# Glutamate 5-kinase: reading a minibinder interface one mutation at a time

The target is glutamate 5-kinase from Pseudomonas, possibly just one domain of it.

Target sequence: MTRRLGPATTKPPAAGAGSSTKSEVSVRDEMQAIFGQMFDSVFSESVTSFAGEYPGPGVFDPVTETTTSQPVRYSGRGVFHNYEANRIDGINILVGDIQLIALINEVSDQPAVGHELSTTDVVPILGGPLAGYRIVRVGGDPAGVHHDLQLRKA

Starting binder, a 72-residue minibinder: NKKEKIKEEMRKMLKSFLRQGTKLVREFSKLKSPEEREEAQEKFDKLAEDFRRIAKRFRKKLLEEEKKEKEK

This is the structural model for those sequences.
Amino acid sequence: MTRRLGPATTKPPAAGAGSSTKSEVSVRDEMQAIFGQMFDSVFSESVTSFAGEYPGPGVFDPVTETTTSQPVRYSGRGVFHNYEANRIDGINILVGDIQLIALINEVSDQPAVGHELSTTDVVPILGGPLAGYRIVRVGGDPAGVHHDLQLRKA
Amino acid sequence: NKKEKIKEEMRKMLKSFLRQGTKLVREFSKLKSPEEREEAQEKFDKLAEDFRRIAKRFRKKLLEEEKKEKEK
């Protein structure tokens, strides 16, 4: 004898009730994997490796009573673009600013304003290596797919 | 020259697809109902499929241009 209180409306077949639903993290990871594979293959000639650098935390030595720090270096790869002329307003985006698009999972640290970026390889839009540029804005996707970094020559 | 034009188009397409993919991931973070999430998942699957197809087409164009340069 089965008694079901309130079965007049059938329980809707819950979408995903008996199976896992894809999470935001899983979709993010899948998107990054797809773009990473394409950075490796079809877009490999458009992608340039870069290094980032910022001052590390100070370390106090109580014997010498001095604080020292070493630069922290990190790496990544991405695509460098010029900003389109209609976006250059002379206030937020200046002539000569460079946009760097990189996948968050491919950059080994968190980029931040003031970090210095450089390349050893030629950046196509520059015709030479990137040198003397700093991050002036960290934009991009708070959902975690890519960085959108605005770079400016110091 | 023709290879460089193809590469430039690929960079623009990559930026466009990254932008579209990012919008979909952000839509996932805002969604509250299972129906909305299923629709967003379908859009993501279509975007990924379209991106793979178009990337294969650009790869073919690059290989053809490389072949032409070697035969000269």

The structures below are computed models, and whether each mutation helped or hurt binding was likewise a computed prediction that no experiment has checked.

## Helix 1 along the target's F35, F43 and S46

Trial 1 was R11K, on the binder's helix 1. The binder with K11 was predicted to match the baseline, so R11 stayed. In the starting model, R11 lay against the target's S46 and V79. The model could not place K11 with confidence, so its new contacts are unknown. Both side chains are long and positively charged, which may be why the swap cost nothing here.

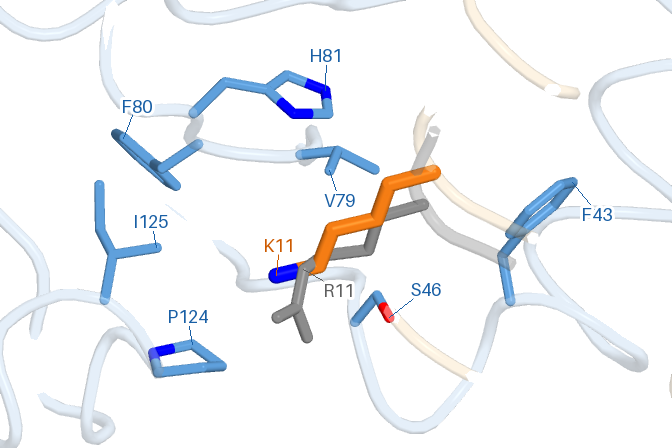
R11K in close-up, with the old side chain in gray, the new one in orange and target residues including S46, V79 and P124 in blue. Here and below, any dashes link polar atoms that lie close in one sampled model; the text goes by what most predictions agree on, which may be fewer bonds.

Trial 2 was L18I, one helical turn or so further along helix 1. I'd call L18I a winner for binding the target, by prediction, and it became the new baseline. L18 had touched only the target's F35. I18 reached F35 and F39 on a target helix, plus I101 and H146 on the strands. Around it, the binder's R19 gained a salt bridge with the target's D148 and R26 one with D141, T22 picked up V145, and L14 let go of F35. The likeliest reason is the wider greasy contact made by I18, though the new salt bridges may have contributed.

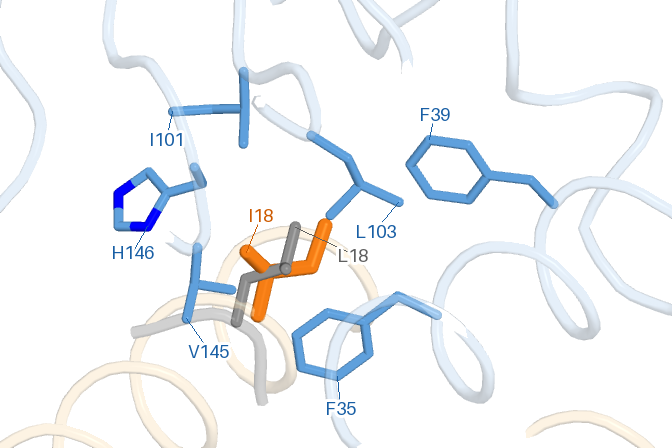
L18I in close-up, with the target's F35, F39, I101 and H146 among the residues drawn.

Trial 3 was V25F, toward the far end of helix 1. In this binder, V25F was predicted to reduce binding by a large margin, and V25 was kept. V25 had nestled against the target's R28 and M31 on a helix and V145 in a loop. F25 had no reliable position in the model. A phenyl ring is much larger than valine's side chain, so it was probably too big for the space.

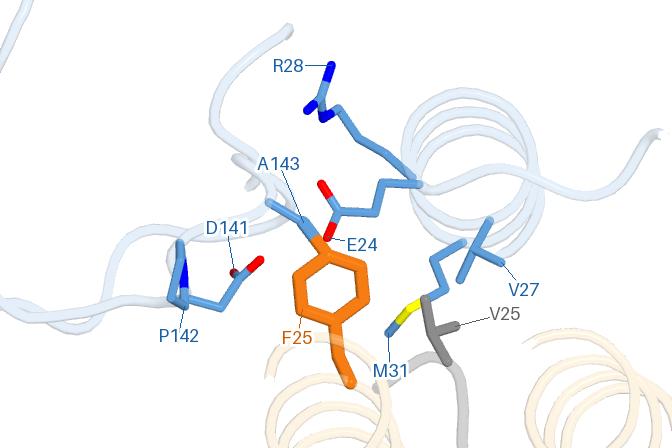
V25F in close-up, with the target's R28, M31 and A143 among the residues drawn.

Trial 4 was R11K again, now in the binder carrying I18. For the R11K variant, the predicted strength of binding shrank sharply, and R11 stayed. As before, R11 rested on the target's S46 and V79, and K11 could not be placed with confidence. The same mutation had looked harmless in the starting binder, and the contacts don't explain the difference. The cost of losing R11 therefore remains uncertain.

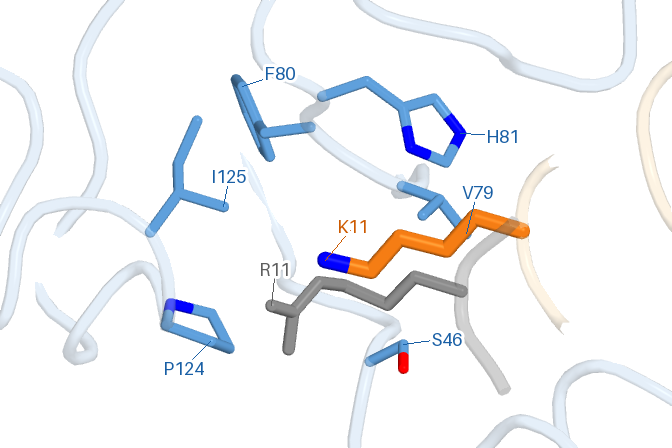
R11K in close-up in the I18 binder, with the target's S46, V79 and P124 among the residues drawn.

Trial 5 was M10L, next door on helix 1. The binder with L10 was predicted to underperform the baseline by a wide margin, so M10 remained. M10 had packed against the target's F43, a loop residue, while L10 had no dependable position. Both side chains are greasy, so polarity is not the issue. Leucine is shorter and branched, which may have suited F43 less well, but one lost contact hardly accounts for so large a drop.

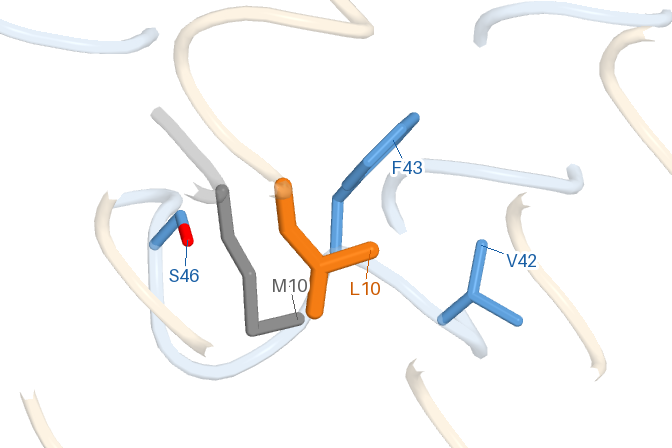
M10L in close-up, with the target's V42, F43 and S46 drawn.

## The strand face: H81, Q99, I101 and H146

Trial 6 was R19F, beside I18 on helix 1. I'd call R19F a winner for binding the target, again by prediction, and F19 was carried forward. R19 had formed a salt bridge with the target's D148 but also sat near R87, which carries the same charge. F19 gave up both and lay against I101 and H146 instead. The binder's R26 lost its packing against D141. Greasy, aromatic contact with this strand surface probably outweighed the lost salt bridge.

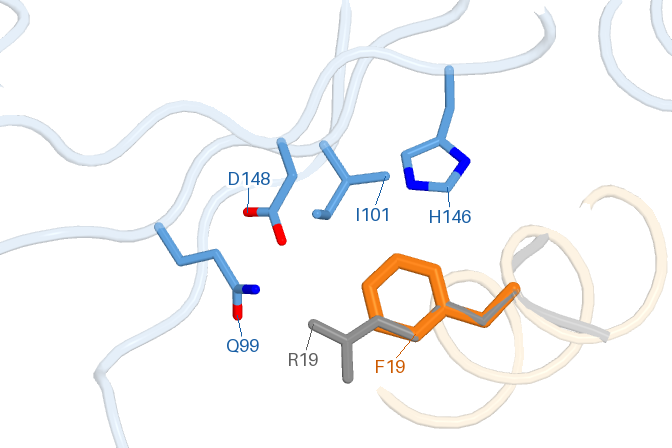
R19F in close-up, with the target's Q99, I101, H146 and D148 drawn.

Trial 7 was K15A, on the same helix. In this binder, K15A was predicted to reduce binding severely, and K15 was retained. K15 had packed along the target's H81 and I101 and hydrogen-bonded to Q99. A15 kept only H81. The binder's K12 formed a new salt bridge with the target's E84, but that evidently did not compensate. Alanine is too short and nonpolar to replace what the lysine did, which likely explains the loss.

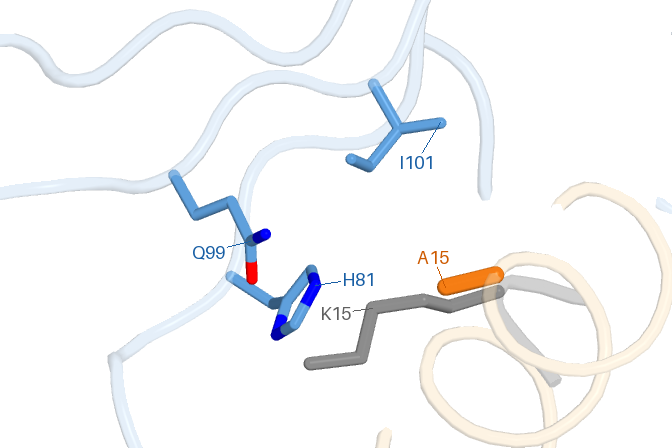
K15A in close-up, with the target's H81, Q99 and I101 drawn.

Trial 8 was T22V, where helix 1 passes the target's D141 loop. For the T22V variant, the predicted strength of binding shrank, and T22 stayed in the baseline. T22 had touched D141, V145 and H146, with a hydrogen bond to H146. V22 still touched D141 and V145 but lost H146 altogether, and the binder's R26 lost its salt bridge with D141. Valine is close to threonine in size but has no hydroxyl, so the missing hydrogen bond is a reasonable suspect.

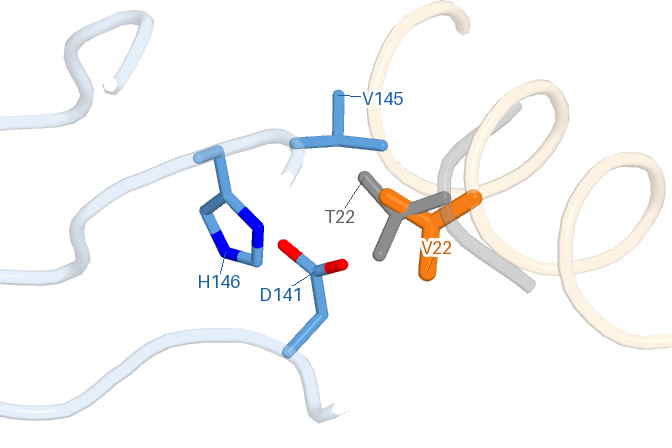
T22V in close-up, with the target's D141, V145 and H146 drawn.

Trial 9 was K15D, a second mutation at the lysine tested earlier. The binder with D15 was predicted to underperform the baseline by a wide margin, so K15 remained. The contacts at stake were again the target's H81, I101 and Q99, and D15 had no trustworthy position. Aspartate is shorter than lysine and carries the opposite charge. Like alanine, it probably could not span the same surface.

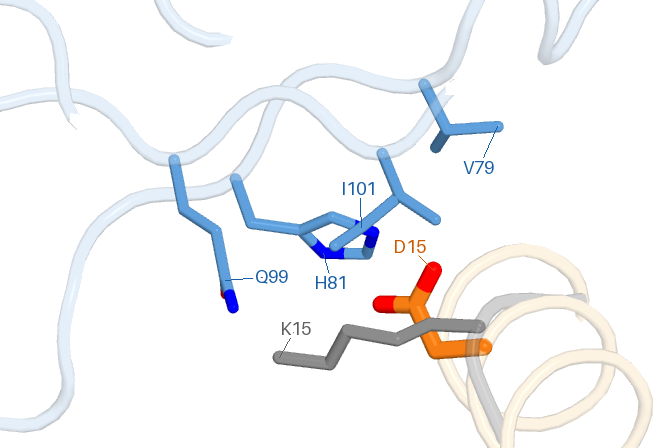
K15D, laid onto the earlier design's pose, with the target's V79, H81, Q99 and I101 drawn.

## From the edge of helix 2 to the greasy middle

Trial 10 was Q41E, near the start of the binder's helix 2. I'd call Q41E neutral for binding the target, as predicted, and Q41 was kept. Q41 had only grazed the target's E30, and E41 made an equally slight contact with R3. The binder's F51 also lost its touch on the target's F43. With so little contact before or after, there was probably not much to win or lose at this position.

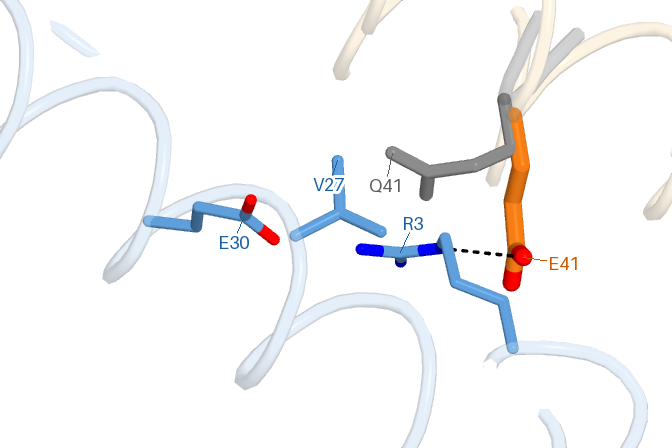
Q41E in close-up, with the target's R3, V27 and E30 drawn.

Trial 11 was I18G, at the helix 1 position that had earlier changed from leucine. In this binder, I18G was predicted to reduce binding drastically, and I18 stayed. I18 had been touching F35, F39, I101 and H146 of the target. Glycine has no side chain with which to fill that space, and the model gave G18 no firm placement. The loss of greasy contact is the simplest explanation.

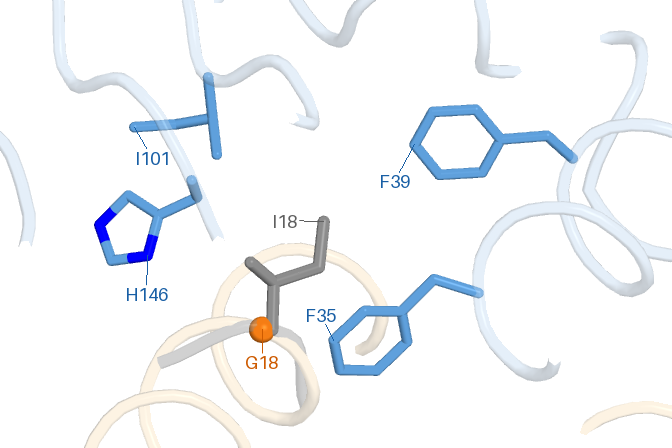
I18G, laid onto the earlier design's pose, with the target's F35, F39, I101 and H146 drawn.

Trial 12 was L14K, one turn before I18. For the L14K variant, the predicted strength of binding collapsed, and L14 was retained. L14 had sat among the target's F39, F43 and V79, all nonpolar. K14 could not be placed reliably. A positive charge is poorly suited to such surroundings, which probably accounts for the result.

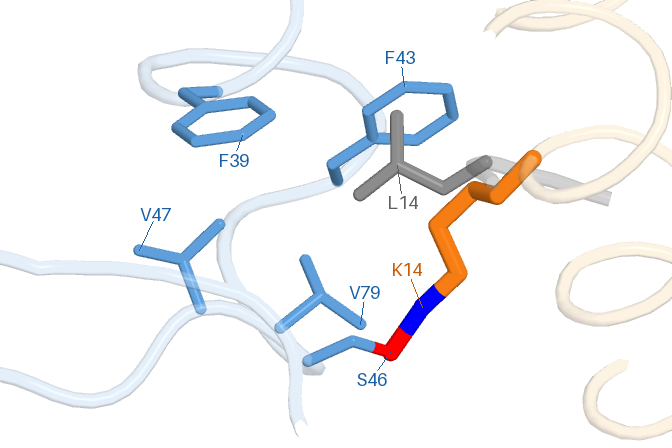
L14K in close-up, with the target's F39, F43 and V79 among the residues drawn.

Trial 13 was R59W, late in helix 2. The binder with W59 was predicted to underperform the baseline by a wide margin, so R59 was kept. R59 had rested on the target's V42, a loop residue, and W59 had no reliable position. Tryptophan is bulky and lacks arginine's charge, but a single contact with V42 does not explain a loss this large.

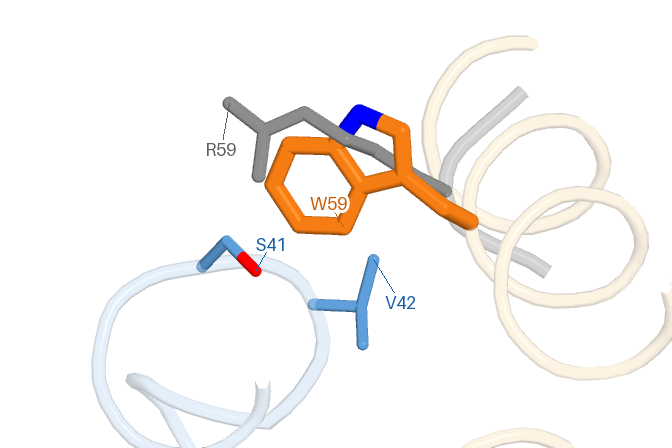
R59W in close-up, with the target's S41 and V42 drawn.

## Helix 2 against the target's helices, and back to T22

Trial 14 was F51M, midway along helix 2. I'd call F51M a clear winner for binding the target, with a large predicted gain, and M51 joined the baseline. F51 had packed on the target's M38 and F43. M51 kept both and added F35. Nearby, the binder's F17 moved from F35 to F43, L47 gained M31, and T22 lost V145. Methionine is slimmer and more flexible than phenylalanine, so it may have fitted better among these greasy residues.

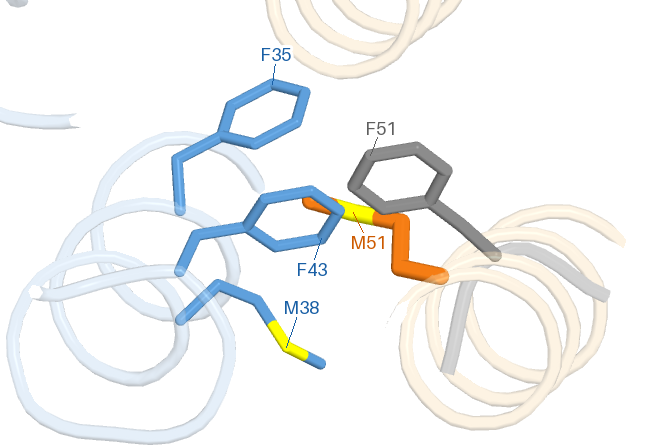
F51M in close-up, with the target's F35, M38 and F43 drawn.

Trial 15 was F44W, earlier on helix 2. In this binder, F44W was predicted to reduce binding, and F44 stayed. F44 had covered the target's V27, E30, M31 and I34, and W44 lost I34. Elsewhere, K7 gained a salt bridge with E45, F17 swapped F43 for F35, T22 regained V145, and R52 lost M38. The larger tryptophan ring probably fitted this helical surface less well.

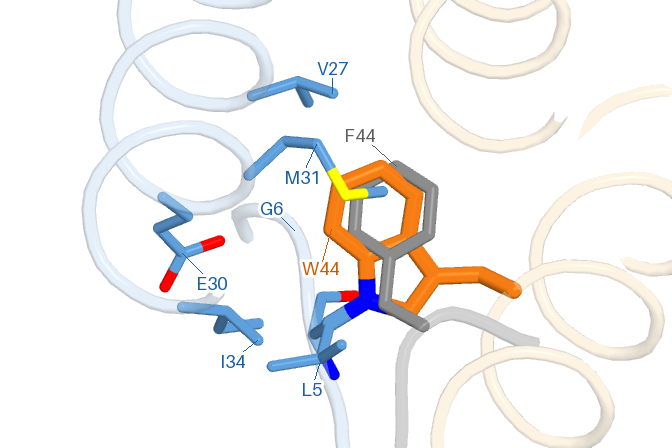
F44W in close-up, with the target's V27, E30, M31 and I34 among the residues drawn.

Trial 16 was T22S, back on helix 1. For the T22S variant, the strength of binding was predicted to persist, so T22 was left in place. T22 had packed on the target's D141 and H146 and hydrogen-bonded to H146. S22 kept that bond, added one to D141, and packed on V145. Serine, unlike valine, retains the hydroxyl, which fits both results at this position.

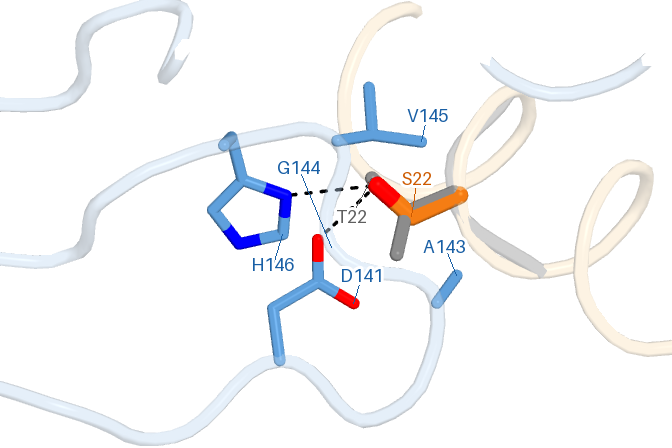
T22S in close-up, with the target's D141, V145 and H146 among the residues drawn.

## The best design

The best binder overall carried L18I, R19F and F51M, and was predicted to bind far better than the starting design.

Final binder sequence: NKKEKIKEEMRKMLKSFIFQGTKLVREFSKLKSPEEREEAQEKFDKLAEDMRRIAKRFRKKLLEEEKKEKEK

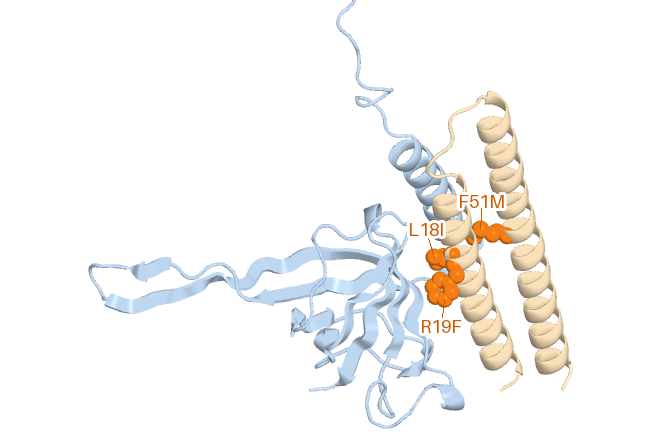
The whole final complex, with the target in pale blue, the binder in pale orange and the side chains that differ from the start as orange spheres.

## What this target wants from a binder

The predictions favor a greasy stripe on helix 1. Position 14 wants a nonpolar side chain against F39, F43 and V79, and a lysine there is best avoided. Position 18 favors isoleucine over leucine, and glycine gives up the site. Position 19 favors phenylalanine on I101 and H146 over an arginine paired with D148. Methionine at 10 and valine at 25 are worth keeping, since leucine and phenylalanine respectively looked much worse.

Among these greasy contacts, two polar positions matter. Position 15 wants a lysine that reaches Q99 while lying along H81 and I101, as neither alanine nor aspartate replaced it. Position 22 wants a small side chain with a hydroxyl near H146, and either threonine or serine will do.

On helix 2, the predictions favor methionine at 51, among F35, M38 and F43, and phenylalanine rather than tryptophan at 44, against V27, E30, M31 and I34. Position 41 tolerates glutamine or glutamate. Arginine is the safer choice at 59, though the contacts don't show why, and also at 11, where lysine gave conflicting results.